Shaping a nanobody against a bleomycin resistance protein

The target is the bleomycin resistance protein from Leeuwenhoekiella: MSASNTDYLAQIIPILPVKDVLEALEFYIKKLGFELVFIDEERQPRYAGIRRNNIALHLQWHEASEWEQDKNRPMLRIQVQGIENLYKKYQLMGVFHNHTSLEEKPWGTLEFAFYDPFKNGLIFYAEA

The starting binder is a 121-residue nanobody: QVQLQESGGGLVQAGGSLRLSCAASGTIPSLYVMGWYRQAPGKEREFVAAIILKDIITYADSVKGRFTISRDNAKNTVYLQMNSLKPEDTAVYYCAVRLVRGRSERIYYYWGQGTQVTVSS

In silico complex, binder last:
């Protein structure tokens, strides 16, 4: 076995636009179980990093005028171990929309999805 | 450097209450997370409660509704009010501070020495 190539892509960190970084931190930490990794400042933050297990996300402030327009927001697919337990926890946190349910999909996954308060889409899935 | 001193542990009967305190001293950045962890004999250290920034508070499911974390910013002290204690709450309780550094993805903890909580039936 020869020495392996020393370069490779190691991680991707989506940057989610948010109207208010402190509000986003409260949602992701209290409701979704993320932990704060870093924040640029405490009083009026414009950028923060969060993580849950191996999933890291960044939260970026976007100015108020962006939220008066119908803009496409990121959609994330997040692979989960123990998706039934995660579904029950998030259901108890009251974060689901009217038709959110844990469903088997034609492409062979078990999934549920909802939006954060800033219209970023979160799809949690597991292989069926 | 951050130094942490826990106090308030002891022996208490099931159903009783204790209040833990953790005083932080030394060079303390304004951007940090303060919390409580516990470790029972033969088990891994587990999360109990934390205050993030000024007022984001989280609890482990096992203590929610029974424990209350609070902070006195003037004294750099965090408290854990533990009510309705059960024998399974028996553990060494550790105060911890996490430093929030720039945009580093590294997470750093400073730990106290721990204080023993023993809940008898």
């Amino acid at each position: 076995m020869s020495a392996s190539n020393t370069d490779y892509l190691a991680q991707i960190i989506p940057i989610l636009p948010v109207k208010d970084v402190l509000e986003a931190l409260e949602f992701y930490i209290k409701k979704l179980g993320f932990e704060l990794v870093f924040i640029d400042e405490e009083r009026q933050p414009r950028y923060a990093g969060i993580r849950r297990n191996n999933i890291a996300l960044h939260l970026q402030w976007h100015e108020a005028s962006e939220w008066e327009q119908d803009k496409n927001r990121p959609m994330l697919r997040i692979q989960v171990q123990g998706i039934e337990n995660l579904y029950k926890k998030y259901q108890l946190m009251g974060v689901f929309h009217n038709h959110t349910s844990l469903e088997e999909k034609p492409w062979g996954t078990l999934e549920f999805a909802f939006y954060d308060p800033f219209k970023n889409g979160l799809i949690f899935y597991a292989e069926a | 450097q951050v130094q942490l001193q826990e106090s308030g542990g002891g022996l208490v009967q099931a159903g009783g209450s204790l209040r833990l305190s953790c005083a932080a001293s030394g060079t303390i950045p304004s951007l940090y997370v303060m919390g409580w962890y516990r470790q029972a004999p033969g088990k891994e250290r587990e999360f109990v409660a934390a205050i993030i920034l000024k007022d984001i508070i989280t609890y482990a499911d096992s203590v929610k509704g029974r424990f209350t974390i609070s902070r006195d910013n003037a004294k750099n002290t965090v408290y854990l009010q533990m009510n309705s204690l059960k024998p399974e709450d028996t553990a060494v309780y550790y105060c911890a501070v996490r430093l929030v550094r720039g945009r580093s993805e590294r997470i750093y903890y400073y730990w106290g020495q721990g204080t023993q909580v023993t809940v008898s039936s």

The site joins a target helix, carrying Leu25, Glu26, Ile29 and Lys30, to a strand running from Glu35 to Ile39 and a loop bearing Glu42. The binder's CDR1 lies by that loop, CDR2 covers the helix, and CDR3 follows the strand and reaches target Tyr47 and His58. Numbering is sequential along each chain.

All structures and binding outcomes here are computed, and none has been measured. Each variant alters the reference, meaning the best binder so far.

Q: Does G102P with I107V weaken or strengthen predicted binding?

A: It weakens it. Binder Gly102 only grazes target Phe38 and Ile39, and binder Ile107 grazes target Glu35 and Arg51, yet the variant cannot be placed reliably. Proline may restrict the CDR3 backbone, though neither substitution is tested alone.

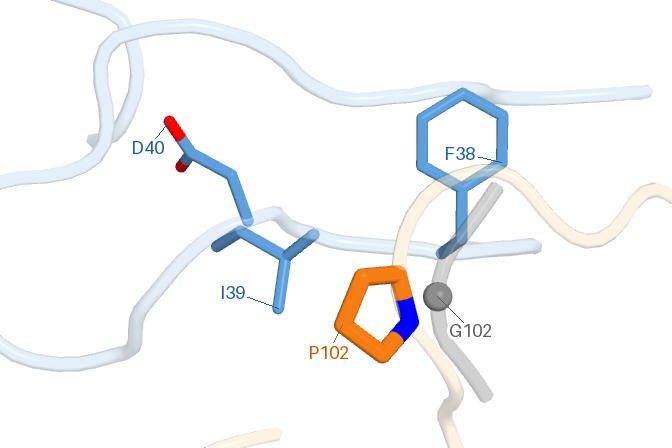
G102P is shown near Phe38, Ile39 and Asp40, with the old side chain gray, the new one orange and target residues blue. The close-ups each come from a single predicted structure, whose polar contacts are dashed; the discussion ignores those that don't recur across predictions.

Q: Is the I56M, R98K variant predicted to strengthen or weaken binding?

A: It is predicted to strengthen it, and becomes the reference. Binder Met56 keeps isoleucine's contacts with target Leu25, Ile29 and Lys30 and adds Glu26, perhaps through its longer reach. Binder Lys98, like arginine, forms a salt bridge to target Glu35 and a hydrogen bond to the Leu36 backbone. Elsewhere, the binder's Lys54 backbone bonds to target Glu42, and binder Glu105 meets target Ile13. The credit belongs to the pair.

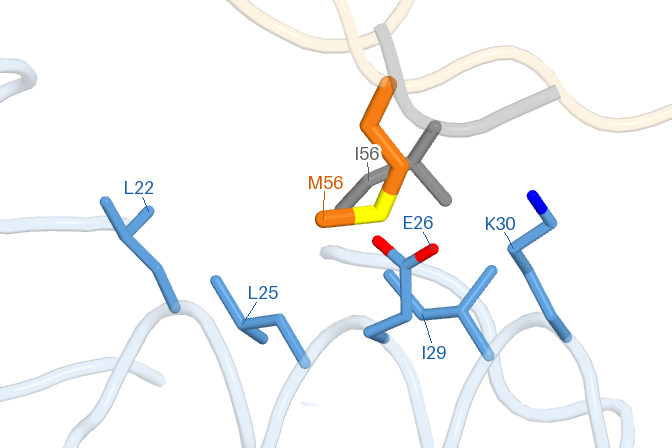
I56M is shown beside target Leu25, Glu26, Ile29 and Lys30.

Q: How does predicted binding shift, if at all, with L31P, K54V and M56L?

A: It hardly shifts, so the reference stands. Binder position 31 trades target Glu41 and Glu42 for Ile39. Binder Val54 loses the backbone bond to target Glu42, while binder Ser30 gains a hydrogen bond there, possibly compensating. Binder Leu56 touches the same helix residues as methionine.

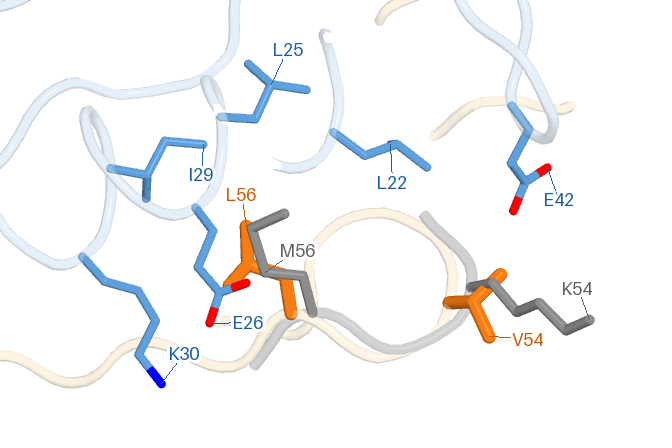
M56L and K54V are shown with target Leu25, Glu26, Ile29, Lys30 and Glu42.

Q: Does V33I with E105F weaken or strengthen modelled binding?

A: It weakens it greatly, leaving no dependable pose. Binder Val33 only brushes target Leu36, but binder Glu105 rests against target Ile13 and hydrogen bonds to His58. Phenylalanine cannot make that bond, which is a plausible cause.

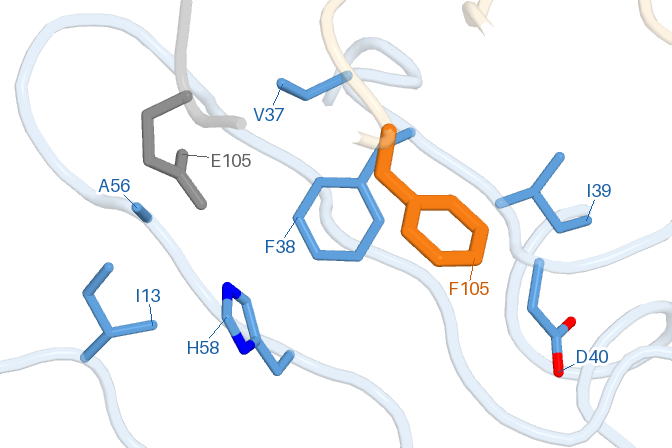
E105F is laid onto the reference pose, near target Ile13, Phe38 and His58.

Q: Is L31I with R103V expected to strengthen or weaken binding?

A: It is expected to weaken it. Binder Val103 keeps target Phe38 but loses Tyr47, and the binder's Lys54 bond to target Glu42 disappears. These losses apparently outweigh two gains at target Ile39: packing by binder Ile31 and a backbone hydrogen bond with binder Gly102.

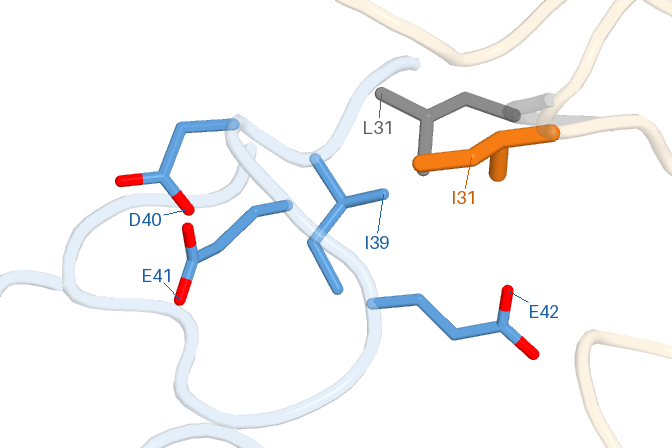
L31I is shown beside target Ile39, Glu41 and Glu42.

Q: Can you tell me how predicted binding shifts, if at all, with L31P and R101Q?

A: It shifts upward, and both substitutions carry forward. Binder Pro31 sits against target Ile39 and Glu42, where leucine meets Glu41 and Glu42. Binder position 101 only skims target Ile39 either way, while neighbouring Gly102 gains the backbone bond to it. Both the proline and that bond appear in earlier variants that bring no improvement, so neither guarantees a gain.

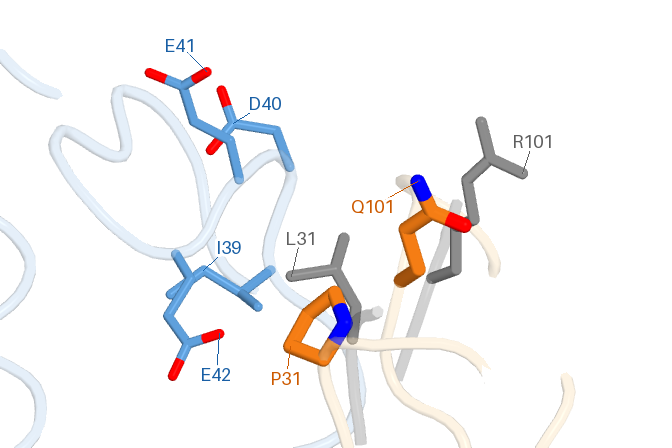
L31P and R101Q are shown with target Ile39 through Glu42.

Q: Does L99V with R103M weaken or strengthen predicted binding?

A: It weakens it. Binder position 99 loses its faint touch on target Val37, and binder Pro31 leaves target Ile39. Binder Met103 still reaches target Phe38 and Tyr47, but lacks arginine's positive charge, which may suit those aromatic rings.

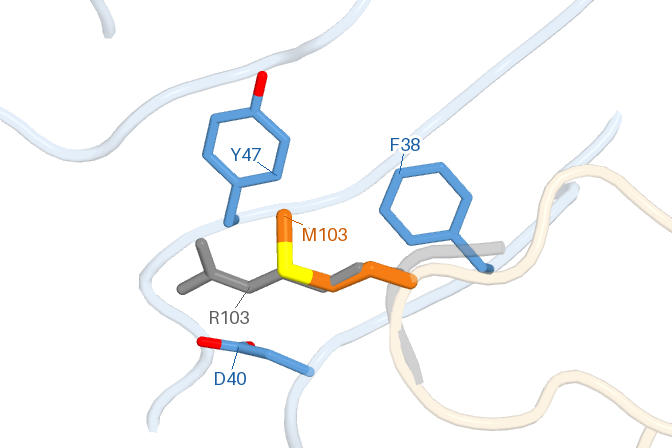
R103M is shown with target Phe38, Asp40 and Tyr47.

Q: Is the S104Q, E105G variant predicted to strengthen or weaken binding?

A: It is predicted to weaken it sharply, and its placement becomes uncertain. Binder Ser104 makes little contact, whereas binder Glu105 in this reference forms a salt bridge to target Arg51 besides engaging Ile13 and His58. Glycine has no side chain for any of these jobs.

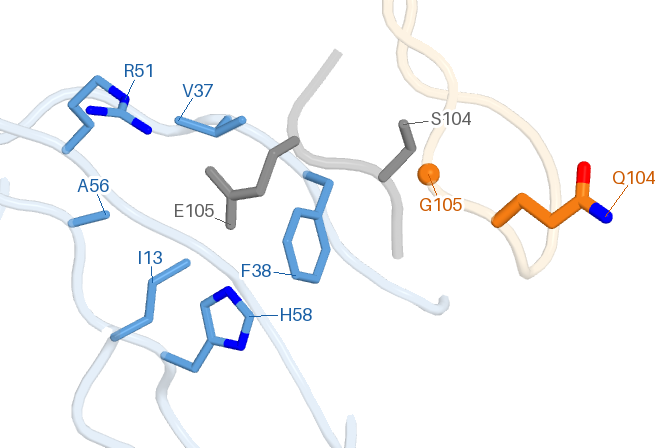
E105G and S104Q are laid onto the reference pose, near target Ile13, Phe38, Arg51 and His58.

Q: Which way, if any, does modelled binding move with P31L, I52V and G102F?

A: It moves far downward. Binder Leu31 loses target Ile39, and the smaller binder Val52 loses target Ile29. Binder Phe102 gives up the backbone bond to target Ile39 and scarcely meets Phe38. Any of these losses could contribute.

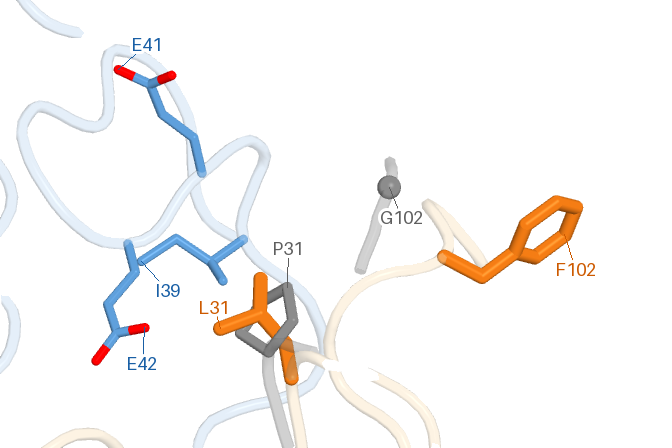
P31L and G102F are shown with target Ile39, Glu41 and Glu42.

Q: Does K54E with M56I weaken or strengthen computed binding?

A: It weakens it greatly. Binder Glu54 gains a salt bridge to target Arg43, and binder Ile107 settles against target Arg51. However, binder Ile56 loses target Ile29, and binder Gly102 loses its bond to target Ile39. Reversing a positive charge beside target Glu42 may also be costly.

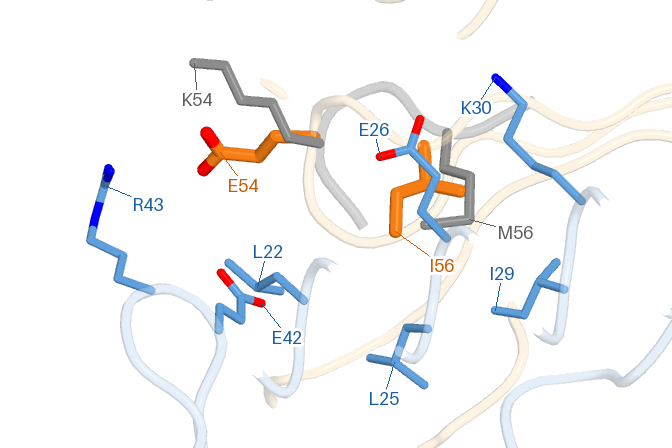
M56I and K54E are shown with target Leu25, Ile29, Glu42 and Arg43.

Q: Is R103K with E105L predicted to strengthen or weaken binding?

A: It is predicted to weaken it severely, and no reliable pose emerges. Binder Lys103 keeps the charge but lacks arginine's flat end group, which may suit target Phe38 and Tyr47. Binder Leu105 cannot reproduce glutamate's polar bonds to target Arg51 and His58.

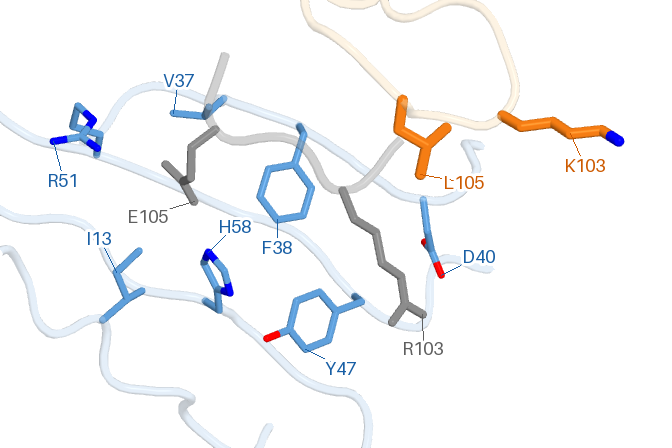
E105L and R103K are laid onto the reference pose, near target Phe38, Tyr47, Arg51 and His58.

Q: Could you say how predicted binding shifts, if at all, with I57L, T58N and I107Q?

A: It shifts upward, making this the reference. Binder Asn58 packs against target Ile29, which threonine only grazes. Binder Leu57 stays marginal at target Lys30, as does binder Gln107 near target Glu35, Val37 and Arg51. Meanwhile binder Ile52 loses target Leu36, and binder Met56 loses target Ile29. The contacts do not clearly explain the gain.

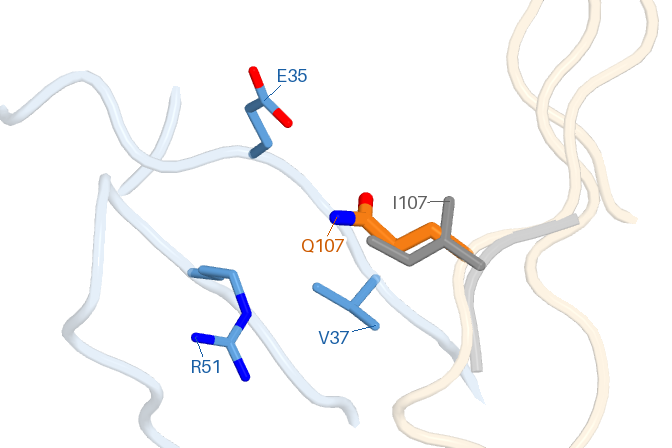
I107Q is shown with target Glu35, Val37 and Arg51.

Q: Does S30E with L57N weaken or strengthen predicted binding?

A: It weakens it greatly. Binder Ser30 hydrogen bonds to target Glu42, and glutamate replaces that bond with a nearby like charge. Repulsion is the likelier cause, since binder position 57 remains peripheral. Binder Pro31 also loses target Glu42.

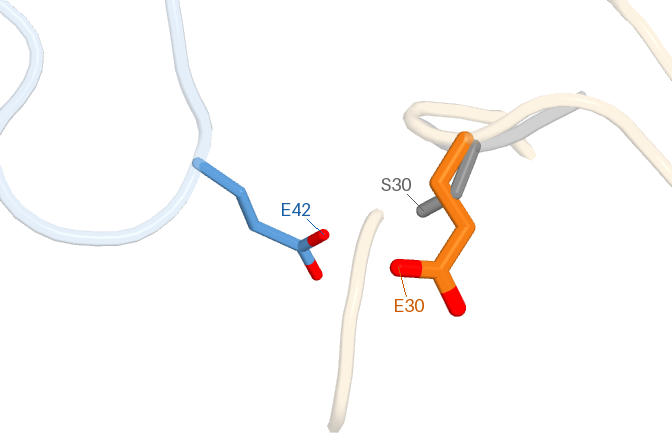
S30E is shown beside target Glu42.

Q: Is the L57R, R103M, S104N variant expected to strengthen or weaken binding?

A: It is expected to weaken it. Binder positions 57 and 104 stay marginal, binder Met103 retains target Phe38 and Tyr47, and binder Met56 even regains target Ile29. The contacts leave this unexplained, although replacing binder Arg103 again accompanies a decline.

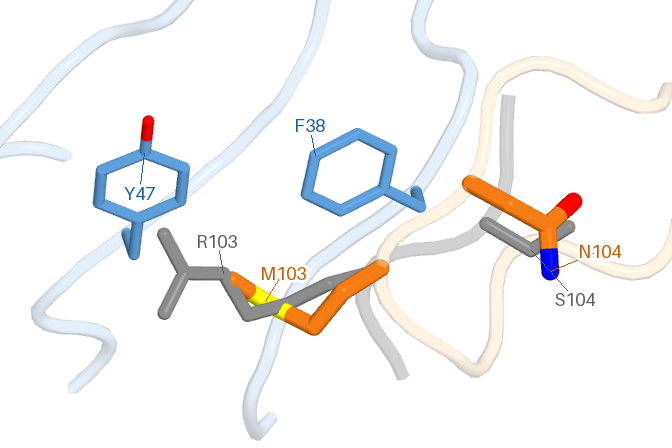
R103M and S104N are shown with target Phe38 and Tyr47.

Q: How does computed binding shift, if at all, with L57E and E105H?

A: It shifts downward. Binder His105 keeps target Ile13 and the His58 hydrogen bond and adds Phe38, but loses the Arg51 salt bridge. Binder Glu57 stays peripheral, binder Met56 regains target Ile29, and binder Lys54 loses its bond to target Glu42. The surviving bond to target His58 may explain why this decline is milder than the others involving position 105.

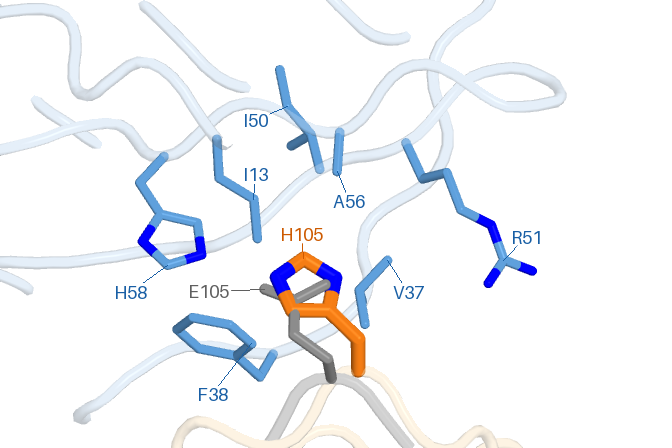
E105H is shown with target Ile13, Phe38, Arg51 and His58.

Q: Does P31K with N58Y weaken or strengthen modelled binding?

A: It weakens it greatly. Binder Lys31 keeps target Ile39 and Glu42, and binder Tyr58 adds target Lys30 to Ile29. The losses lie nearby: binder Ser30 and Lys54 stop bonding to target Glu42, and binder Leu53 leaves target Leu36. The larger side chains may displace their loops.

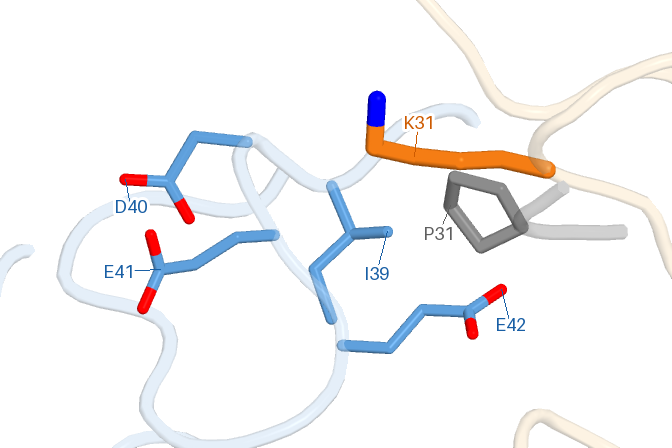
P31K is shown beside target Ile39 through Glu42.

The best design carries L31P, I56M, I57L, T58N, R98K, R101Q and I107Q. Its interface is modelled confidently, and it is predicted to bind far better than the start: QVQLQESGGGLVQAGGSLRLSCAASGTIPSPYVMGWYRQAPGKEREFVAAIILKDMLNYADSVKGRFTISRDNAKNTVYLQMNSLKPEDTAVYYCAVKLVQGRSERQYYYWGQGTQVTVSS

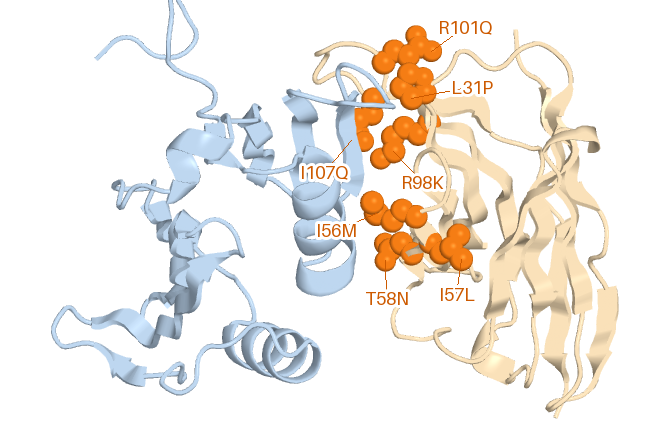
The final complex shows the target in pale blue, the binder in pale orange, and side chains changed from the start as orange spheres.

So what does this target want? In CDR3, the predictions favor Glu105 for target Arg51 and His58, Arg103 against target Phe38 and Tyr47, and a positive residue at 98 for target Glu35. Binder Val100 covers the target's hydrophobic strand and, with Gly102, pairs with the target Ile39 backbone. In CDR1, they favor Ser30 and compact Pro31 beside target Glu42. In CDR2, they favor hydrophobic side chains at 52, 53 and 56 across the helix and strand, with Asn58 at target Ile29.

The predictions disfavor acidic residues at binder positions 30 and 54, proline or bulk at 102, replacing Arg103, and especially removing the polar side chain at 105. Because every variant combines substitutions, each of these preferences remains an inference.